# Side-chain changes in a minibinder against a Pedobacter response regulator

The target was a response regulator from Pedobacter, possibly a single domain of that protein.

Target sequence: MPKHISSTPKIFILDDDHDILNSLTELFKSENFRVSSATDACNLYERLDEFGPDLLLLDVVLKVDNGNRICEELKADSRYSHIPIILMSAIYNFHRQTSSSPVFADDYIDKPFSNDEILEKVLTLLRQD

The site lay largely on loops. It combined nonpolar target residues (V60, V61, V64, I91, Y92, F94) with polar ones (D16, N66, N68, R69, E72). The binder, an 88-residue minibinder, faced it mainly with helix 3.

Starting binder: PRYGRRPEDADAYSEEELREVLEFGKEILANEPFSSPELQQDLFNGVIDLSVMLKAIAESPEDAERYKAEAREAARGLLEVLARWANQ

Predicted complex (target, then binder):
Amino acid sequence: MPKHISSTPKIFILDDDHDILNSLTELFKSENFRVSSATDACNLYERLDEFGPDLLLLDVVLKVDNGNRICEELKADSRYSHIPIILMSAIYNFHRQTSSSPVFADDYIDKPFSNDEILEKVLTLLRQD
Amino acid sequence: PRYGRRPEDADAYSEEELREVLEFGKEILANEPFSSPELQQDLFNGVIDLSVMLKAIAESPEDAERYKAEAREAARGLLEVLARWANQ
């Protein structure tokens, strides 16, 4: 558990791969995060309202949903636009665009990634006010 | 057509043809420059949309005909973006 008494970081993870969800859940719980996760976007807004995450990890290829479009929707909604979003993608060269792509996410990570890679990206975004 | 596929051709594509379009879209996204960030975003979303539907077909064979129709629609959209890319 974090020793800082004013906050415990909360992370929401959306990915339909159970092995990835389990691995990320174990990682962030060991780093004293509260973790909530889902394998689909059913009732996503209700889940976000209930949990109140400080950051969202979002896979771009979900079972029946485009995670990049979900990111666009969340960023366009004033209730959720403040939540930093990291997109996770197996689509090679996701970050090749130099000026404006992907437009809405706060960061991106290519699959496969190490625990250190994703943890560093999450902590970097949470340090920012 | 520069790459030999037209958007309307997707209406009757087999799963193999859908995967060929997906792989072509991924190749363009990975290896080619874009004159417009909007075009690159449209290609990215088109690649994801088709990837989602092909995954749904593979994972839910009981709904495969519905997902195949949606995959063809996604492939048509992706081919429209690729035509724009080819004419940039």

Every structure and binding effect described here came from computation, not experiment. Each variant was built from and compared with the parent sequence, meaning the best design up to that point. Mutations always refer to the binder.

## L29M + D49S

Binder L29 had no steady contact, while D49 hydrogen-bonded to target N66 and formed a salt bridge with R69. The predicted effect on target engagement was a large reduction. M29 reached target F94 and S49 kept the hydrogen bond, but the salt bridge disappeared, a plausible cost of removing the charge.

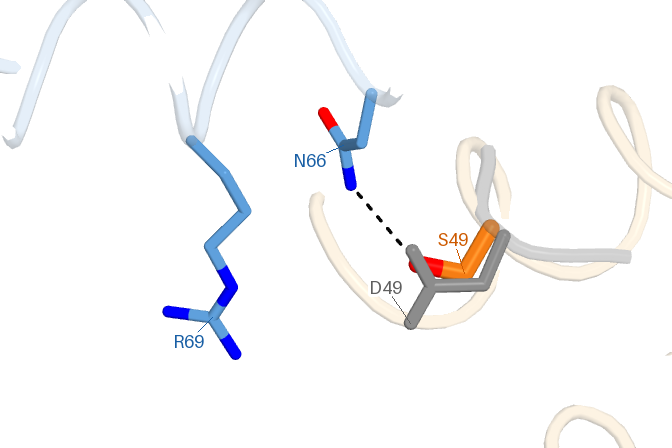
D49S beside target N66 and R69, with the old side chain gray, the new one orange and target residues blue. Only one of the repeated predictions is pictured each time, with dashes for its possible hydrogen bonds; the discussion ignores those that don't recur across predictions.

## P37F + F44Y + D49E + V52W

Binder P37 touched target S100, F44 lay against N68 and F94, D49 held N66 and R69, and V52 met V61, V64 and D65. In silico, this looked like a major downgrade. No reliable pose emerged; enlarging all these interface residues may have crowded the site.

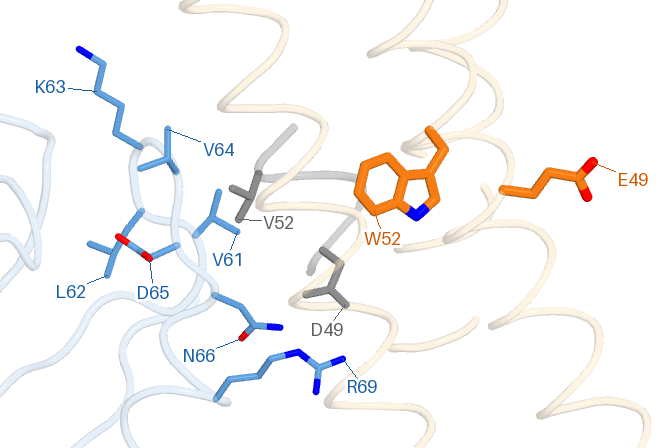
V52W and D49E overlaid on the parent pose, near target V61, V64, N66 and R69.

## Q41L + M53G + K55R + Y67F

Binder Q41 touched target V103, M53 grazed V64, K55 paired with D16, and Y67 rested on V64. The variant was predicted to bind about as strongly as the parent, which was retained. L41 still met target V103, and R55 kept the salt bridge while adding K63. Binder I48 gained target V61, but G53 and F67 lacked steady contacts, so gains and losses may have cancelled.

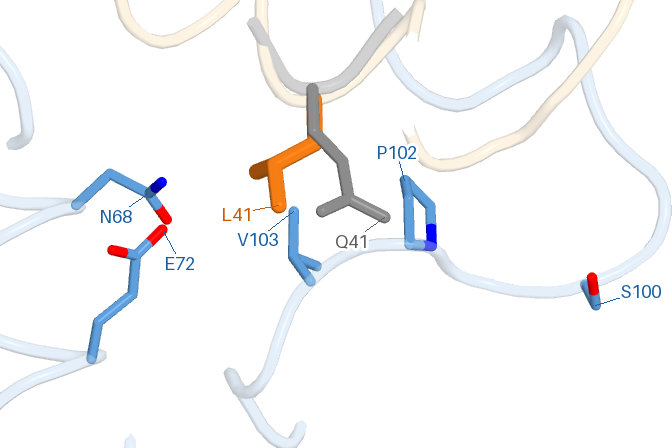
Q41L near target N68, E72 and V103.

## I48F + D49Y

Binder I48 sat against target V60 and N66, beside the polar contacts of D49. The computed consequence was severe impairment, with no dependable pose. Aromatic rings may not have fitted here, and tyrosine could not supply a negative charge for target R69.

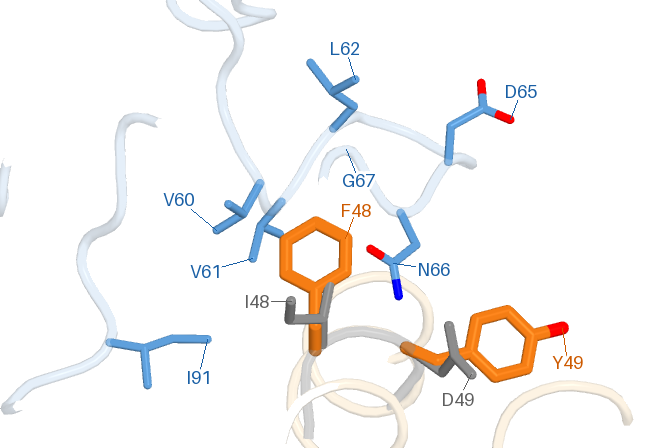
I48F and D49Y overlaid on the parent pose, near target V60, V61 and N66.

## E38R + V47I

Binder E38 had no steady contact, and V47 only brushed target I91. This variant was expected to bind more tightly and became the parent sequence. I47 now packed against target I91, plausibly because its extra carbon closed a nonpolar gap. Binder Q40 and Q41 also gained target P102, and F44 gained V103. R38 made no steady contact, though its contribution was not isolated.

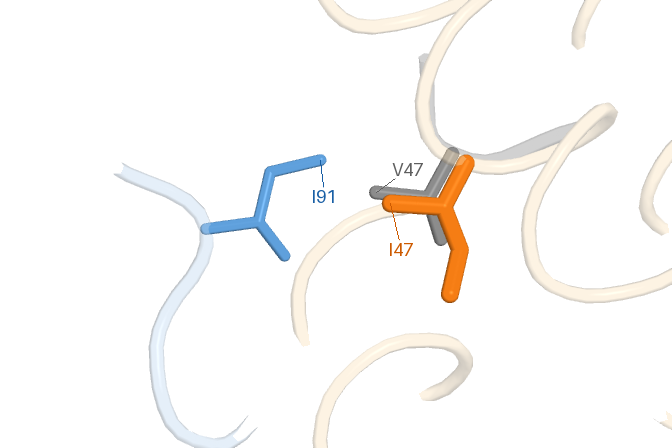
V47I beside target I91.

## Q41F + F44T

Binder Q41 now hydrogen-bonded to target E72 and the P102 backbone, while F44 touched N68, F94 and V103. Against the parent, predicted binding was weaker. F41 lay against target E72 without hydrogen bonding, T44 touched F94 and T98, and binder N45 lost its bond to E72. Both the lost polar bonds and the smaller side chain at 44 could have mattered.

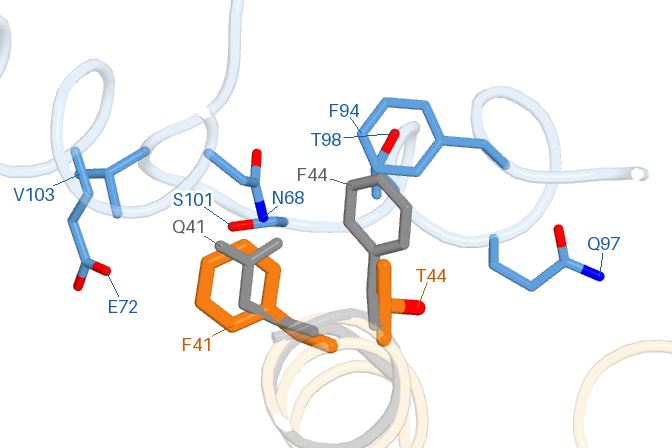
Q41F and F44T near target N68, E72 and F94.

## R38F + N45R + D49W + S51W

Binder N45 hydrogen-bonded to target N66, N68 and E72, and D49 held N66 and R69. S51 grazed target V61, and R38 had no steady partner. Modelled engagement fell sharply, leaving no trustworthy pose. Bulky replacements probably disrupted the polar network, with R45 also bringing positive charge near target R69.

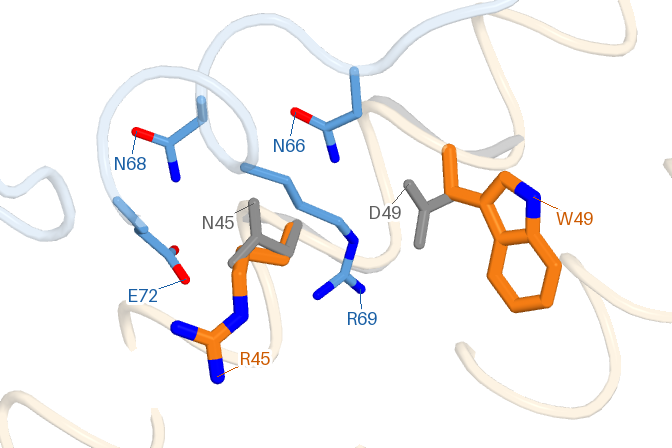
N45R and D49W overlaid on the parent pose, near target N66, N68, R69 and E72.

## E32Q + R38L + F44I + N45D

Binder E32 and R38 lacked steady contacts; F44 and N45 both met target N68 and nearby residues. Computationally, this was a steep downgrade. I44 touched target F94 and Q97. D45 kept the hydrogen bond to target N68, lost those to N66 and E72, and placed a negative charge near E72. Aspartate lacks asparagine's side-chain donor, which may explain part of the loss.

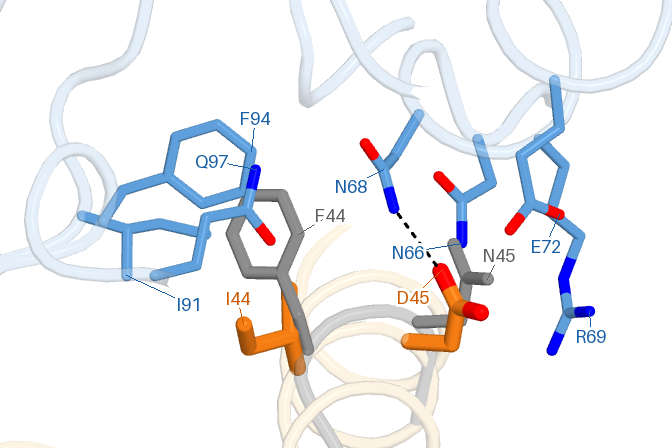
N45D and F44I near target N66, N68, E72 and F94.

## K55R + E59R

Binder K55 formed a salt bridge with target D16, while E59 sat near that same negative charge. The variant was predicted to bind far less strongly and had no convincing pose. The earlier contacts did not explain this, since removing a like charge should have helped. K55R had been tolerated in another combination, casting some suspicion on E59R or the pairing.

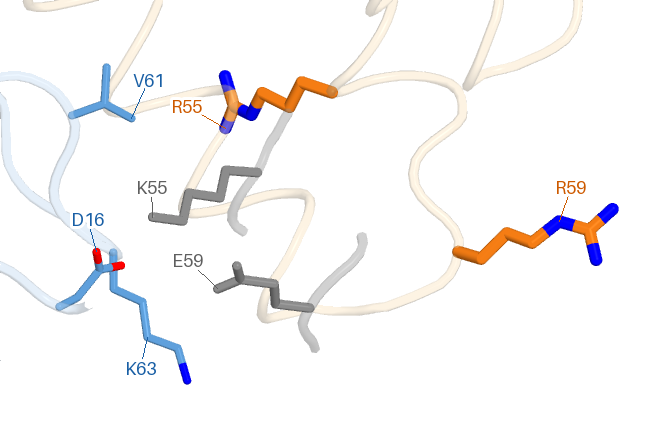
K55R and E59R overlaid on the parent pose, near target D16, V61 and K63.

## Q40E + Q41N + E80A

Binder Q40 touched target P102, Q41 bonded to E72 and the P102 backbone, and E80 had no steady contact. What followed was enhanced predicted binding, and the mutations were carried forward. E40 hydrogen-bonded to the target T98 backbone. N41 bonded to target N68 and E72 while touching V103 and F104, suggesting that the shorter amide suited this polar patch. No mutation could be credited alone.

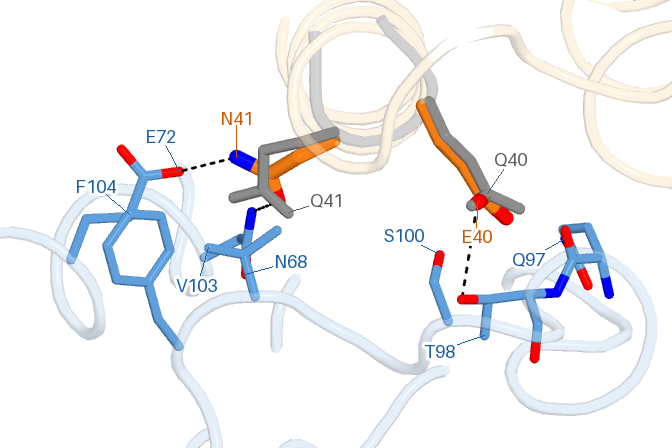
Q41N and Q40E near target N68, E72 and T98.

## N41T + I48M

Binder N41 bonded to target N68 and E72, and I48 nestled against V60, V61 and N66. The variant was expected to bind much less tightly than the parent. Its pose was uncertain, but threonine may have fallen short of the polar partners, or flexible methionine may have fitted less snugly.

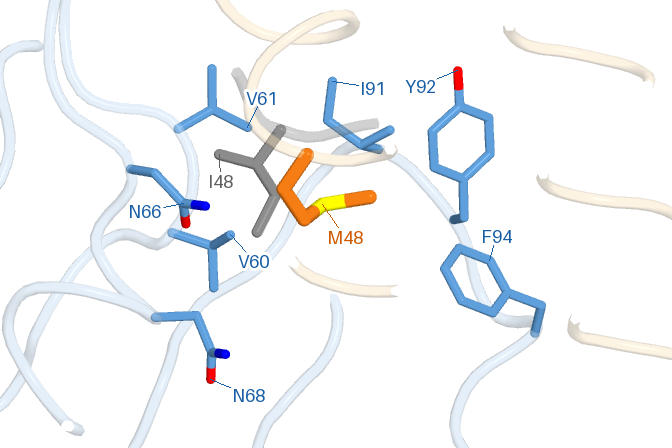
I48M near target V60, V61 and N66.

## E40K + N41L

Binder E40 bonded to the target T98 backbone, and N41 to N68 and E72. Compared with the parent, modelled binding was far weaker, without a reliable pose. The mutations reversed a charge and removed an amide. Leucine at 41 had been tolerated in an earlier background, so it was not necessarily the cause.

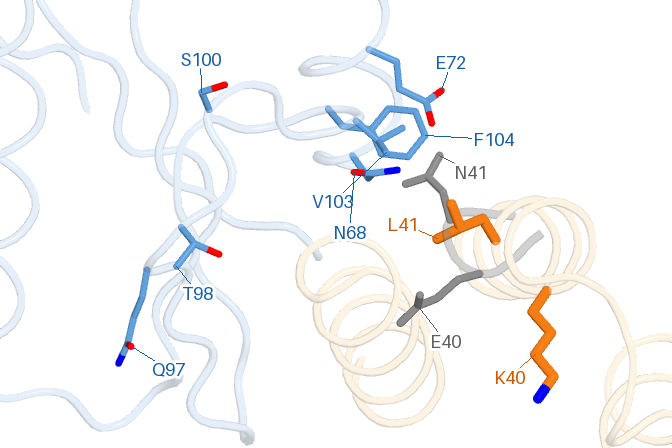
N41L and E40K near target N68, E72 and T98.

## N41I + I48R + A56E

Binder N41 held target N68 and E72, I48 touched V60, V61 and N66, and A56 had no steady contact. Predicted engagement was greatly reduced, and placement was uncertain. Isoleucine could not replace the amide's hydrogen bonds, and arginine beside the target valines probably carried a penalty for burying charge.

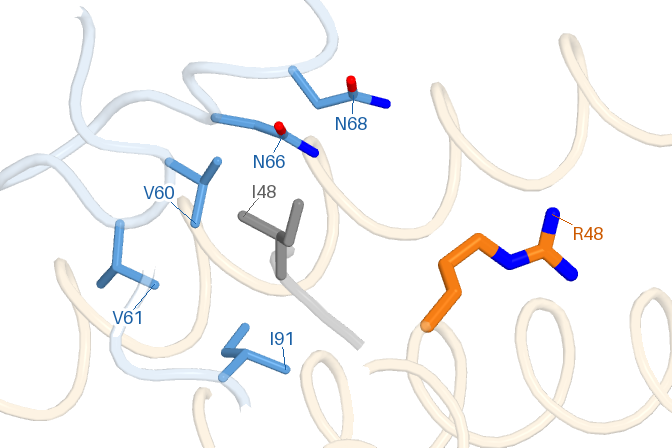
I48R overlaid on the parent pose, near target V60, V61 and N66.

## A30W + R38I

Binder A30 skimmed target Q97, and R38 now leaned on F104. In silico, the pair looked like a wash and was not kept. W30 reached target Y92 and N93, while I38 lost steady contact, perhaps trading one peripheral interaction for another.

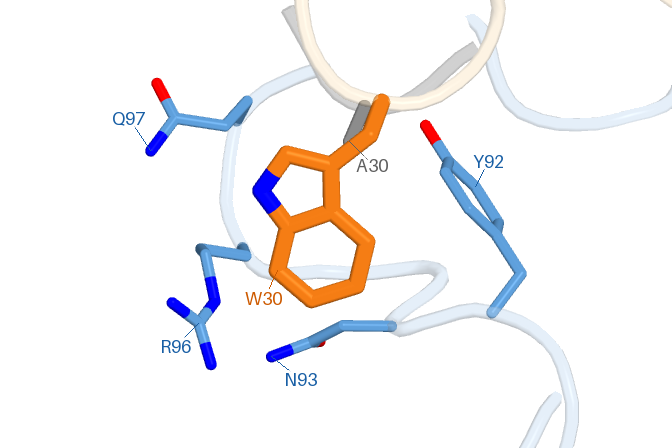
A30W near target Y92, N93 and Q97.

## E16A + S51T + M53W + E65A

Binder S51 lightly touched target V61 and I91; binder E16, M53 and E65 had no steady contacts. The variant was predicted to bind more strongly and became the parent sequence. T51 packed against target V61 and I91, and W53 covered V64. Binder L29 and E40 also engaged target Y92. Added nonpolar contact was a likely reason, although the alanines, both without steady contacts, could have helped indirectly.

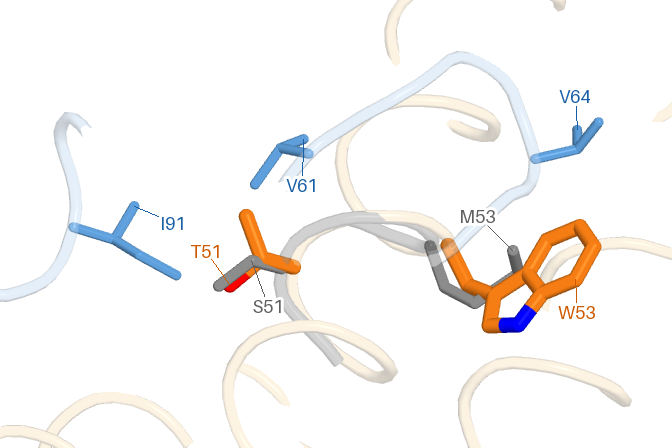
S51T and M53W beside target V61, V64 and I91.

## R38Q + N41S + N45S

Binder R38 grazed target V103, N41 bonded to N68 and E72, and N45 bonded to those and N66. The computed result was a large impairment. Q38 touched target F104 and S41 kept its partners, but S45 lost the side-chain bond to N66 and the bond to E72. Serine was probably too short to maintain the network at 45.

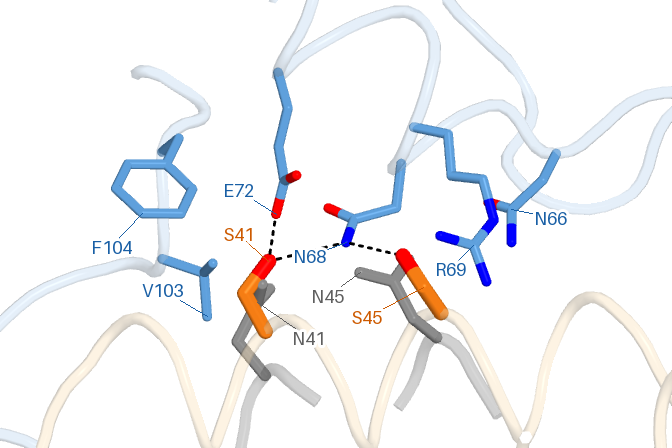
N45S and N41S near target N66, N68 and E72.

## N41S + F44L

Binder N41 bonded to target N68 and E72, while F44 now sat among V60, N68, I91, Y92 and F94. This variant was expected to bind less tightly. S41 only grazed target E72, L44 retained just F94, and binder L29 and E40 lost target Y92. Because S41 had kept its bonds alongside F44 in the previous variant, losing the ring may have loosened the surrounding interface.

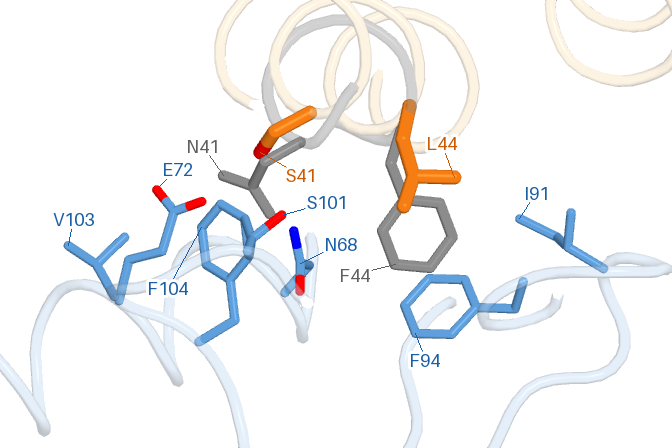
F44L and N41S near target N68, E72, I91 and F94.

## L29V + E40P + N45Q + I48M

Binder L29 touched target Y92, E40 bonded to Y92 and S100, N45 held its polar network, and I48 met V60 and N66. Relative to the parent, predicted binding was much weaker, with no credible pose. Proline may have distorted helix 3, and the longer glutamine may have misplaced its amide.

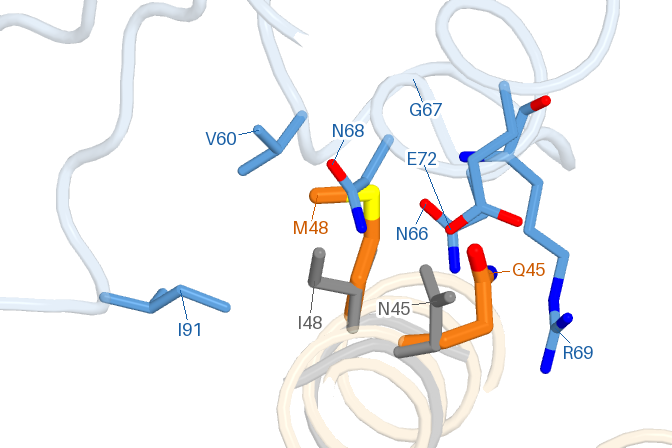
N45Q and I48M overlaid on the parent pose, near target V60, N66, N68 and E72.

## What the predictions favored

The best design carried E16A + E38R + Q40E + Q41N + V47I + S51T + M53W + E65A + E80A. It was predicted to bind far better than the start, with a confidently modelled interface.

Final binder: PRYGRRPEDADAYSEAELREVLEFGKEILANEPFSSPRLENDLFNGIIDLTVWLKAIAESPEDAARYKAEAREAARGLLAVLARWANQ

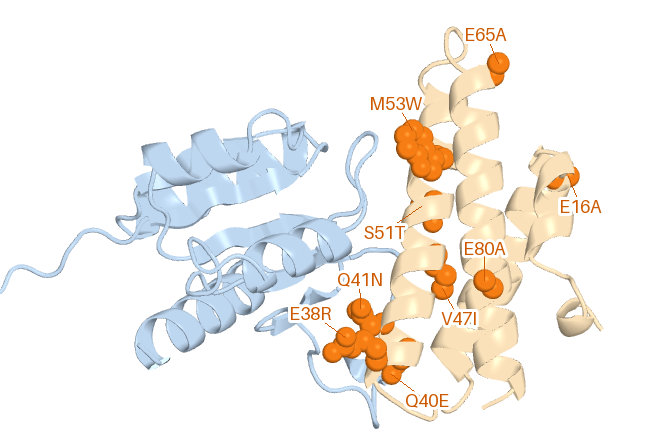
The final complex, with the target pale blue, the binder pale orange and side chains that differ from the start as orange spheres.

The predictions favored a precise polar face on binder helix 3: short amides at 41 and 45 for target N68 and E72, with N45 also holding N66. They favored aspartate at 49 for target N66 and R69, a positive charge at 55 for D16, and glutamate at 40 for Y92 and S100.

Alongside these, they favored closely fitted packing: phenylalanine at binder 44 among target V60, I91, Y92 and F94, and branched side chains at 47, 48, 51 and 52 against I91 and the target valines. Tryptophan at binder 53 covered target V64, and L29 supported Y92.

Every variant that replaced binder F44, N45, I48 or D49 fared worse in prediction, although each carried several mutations. The changes to avoid therefore appeared to be shrinking the ring at 44, altering the amide at 45, adding bulk or charge at 48, and removing the charge or adding bulk at 49.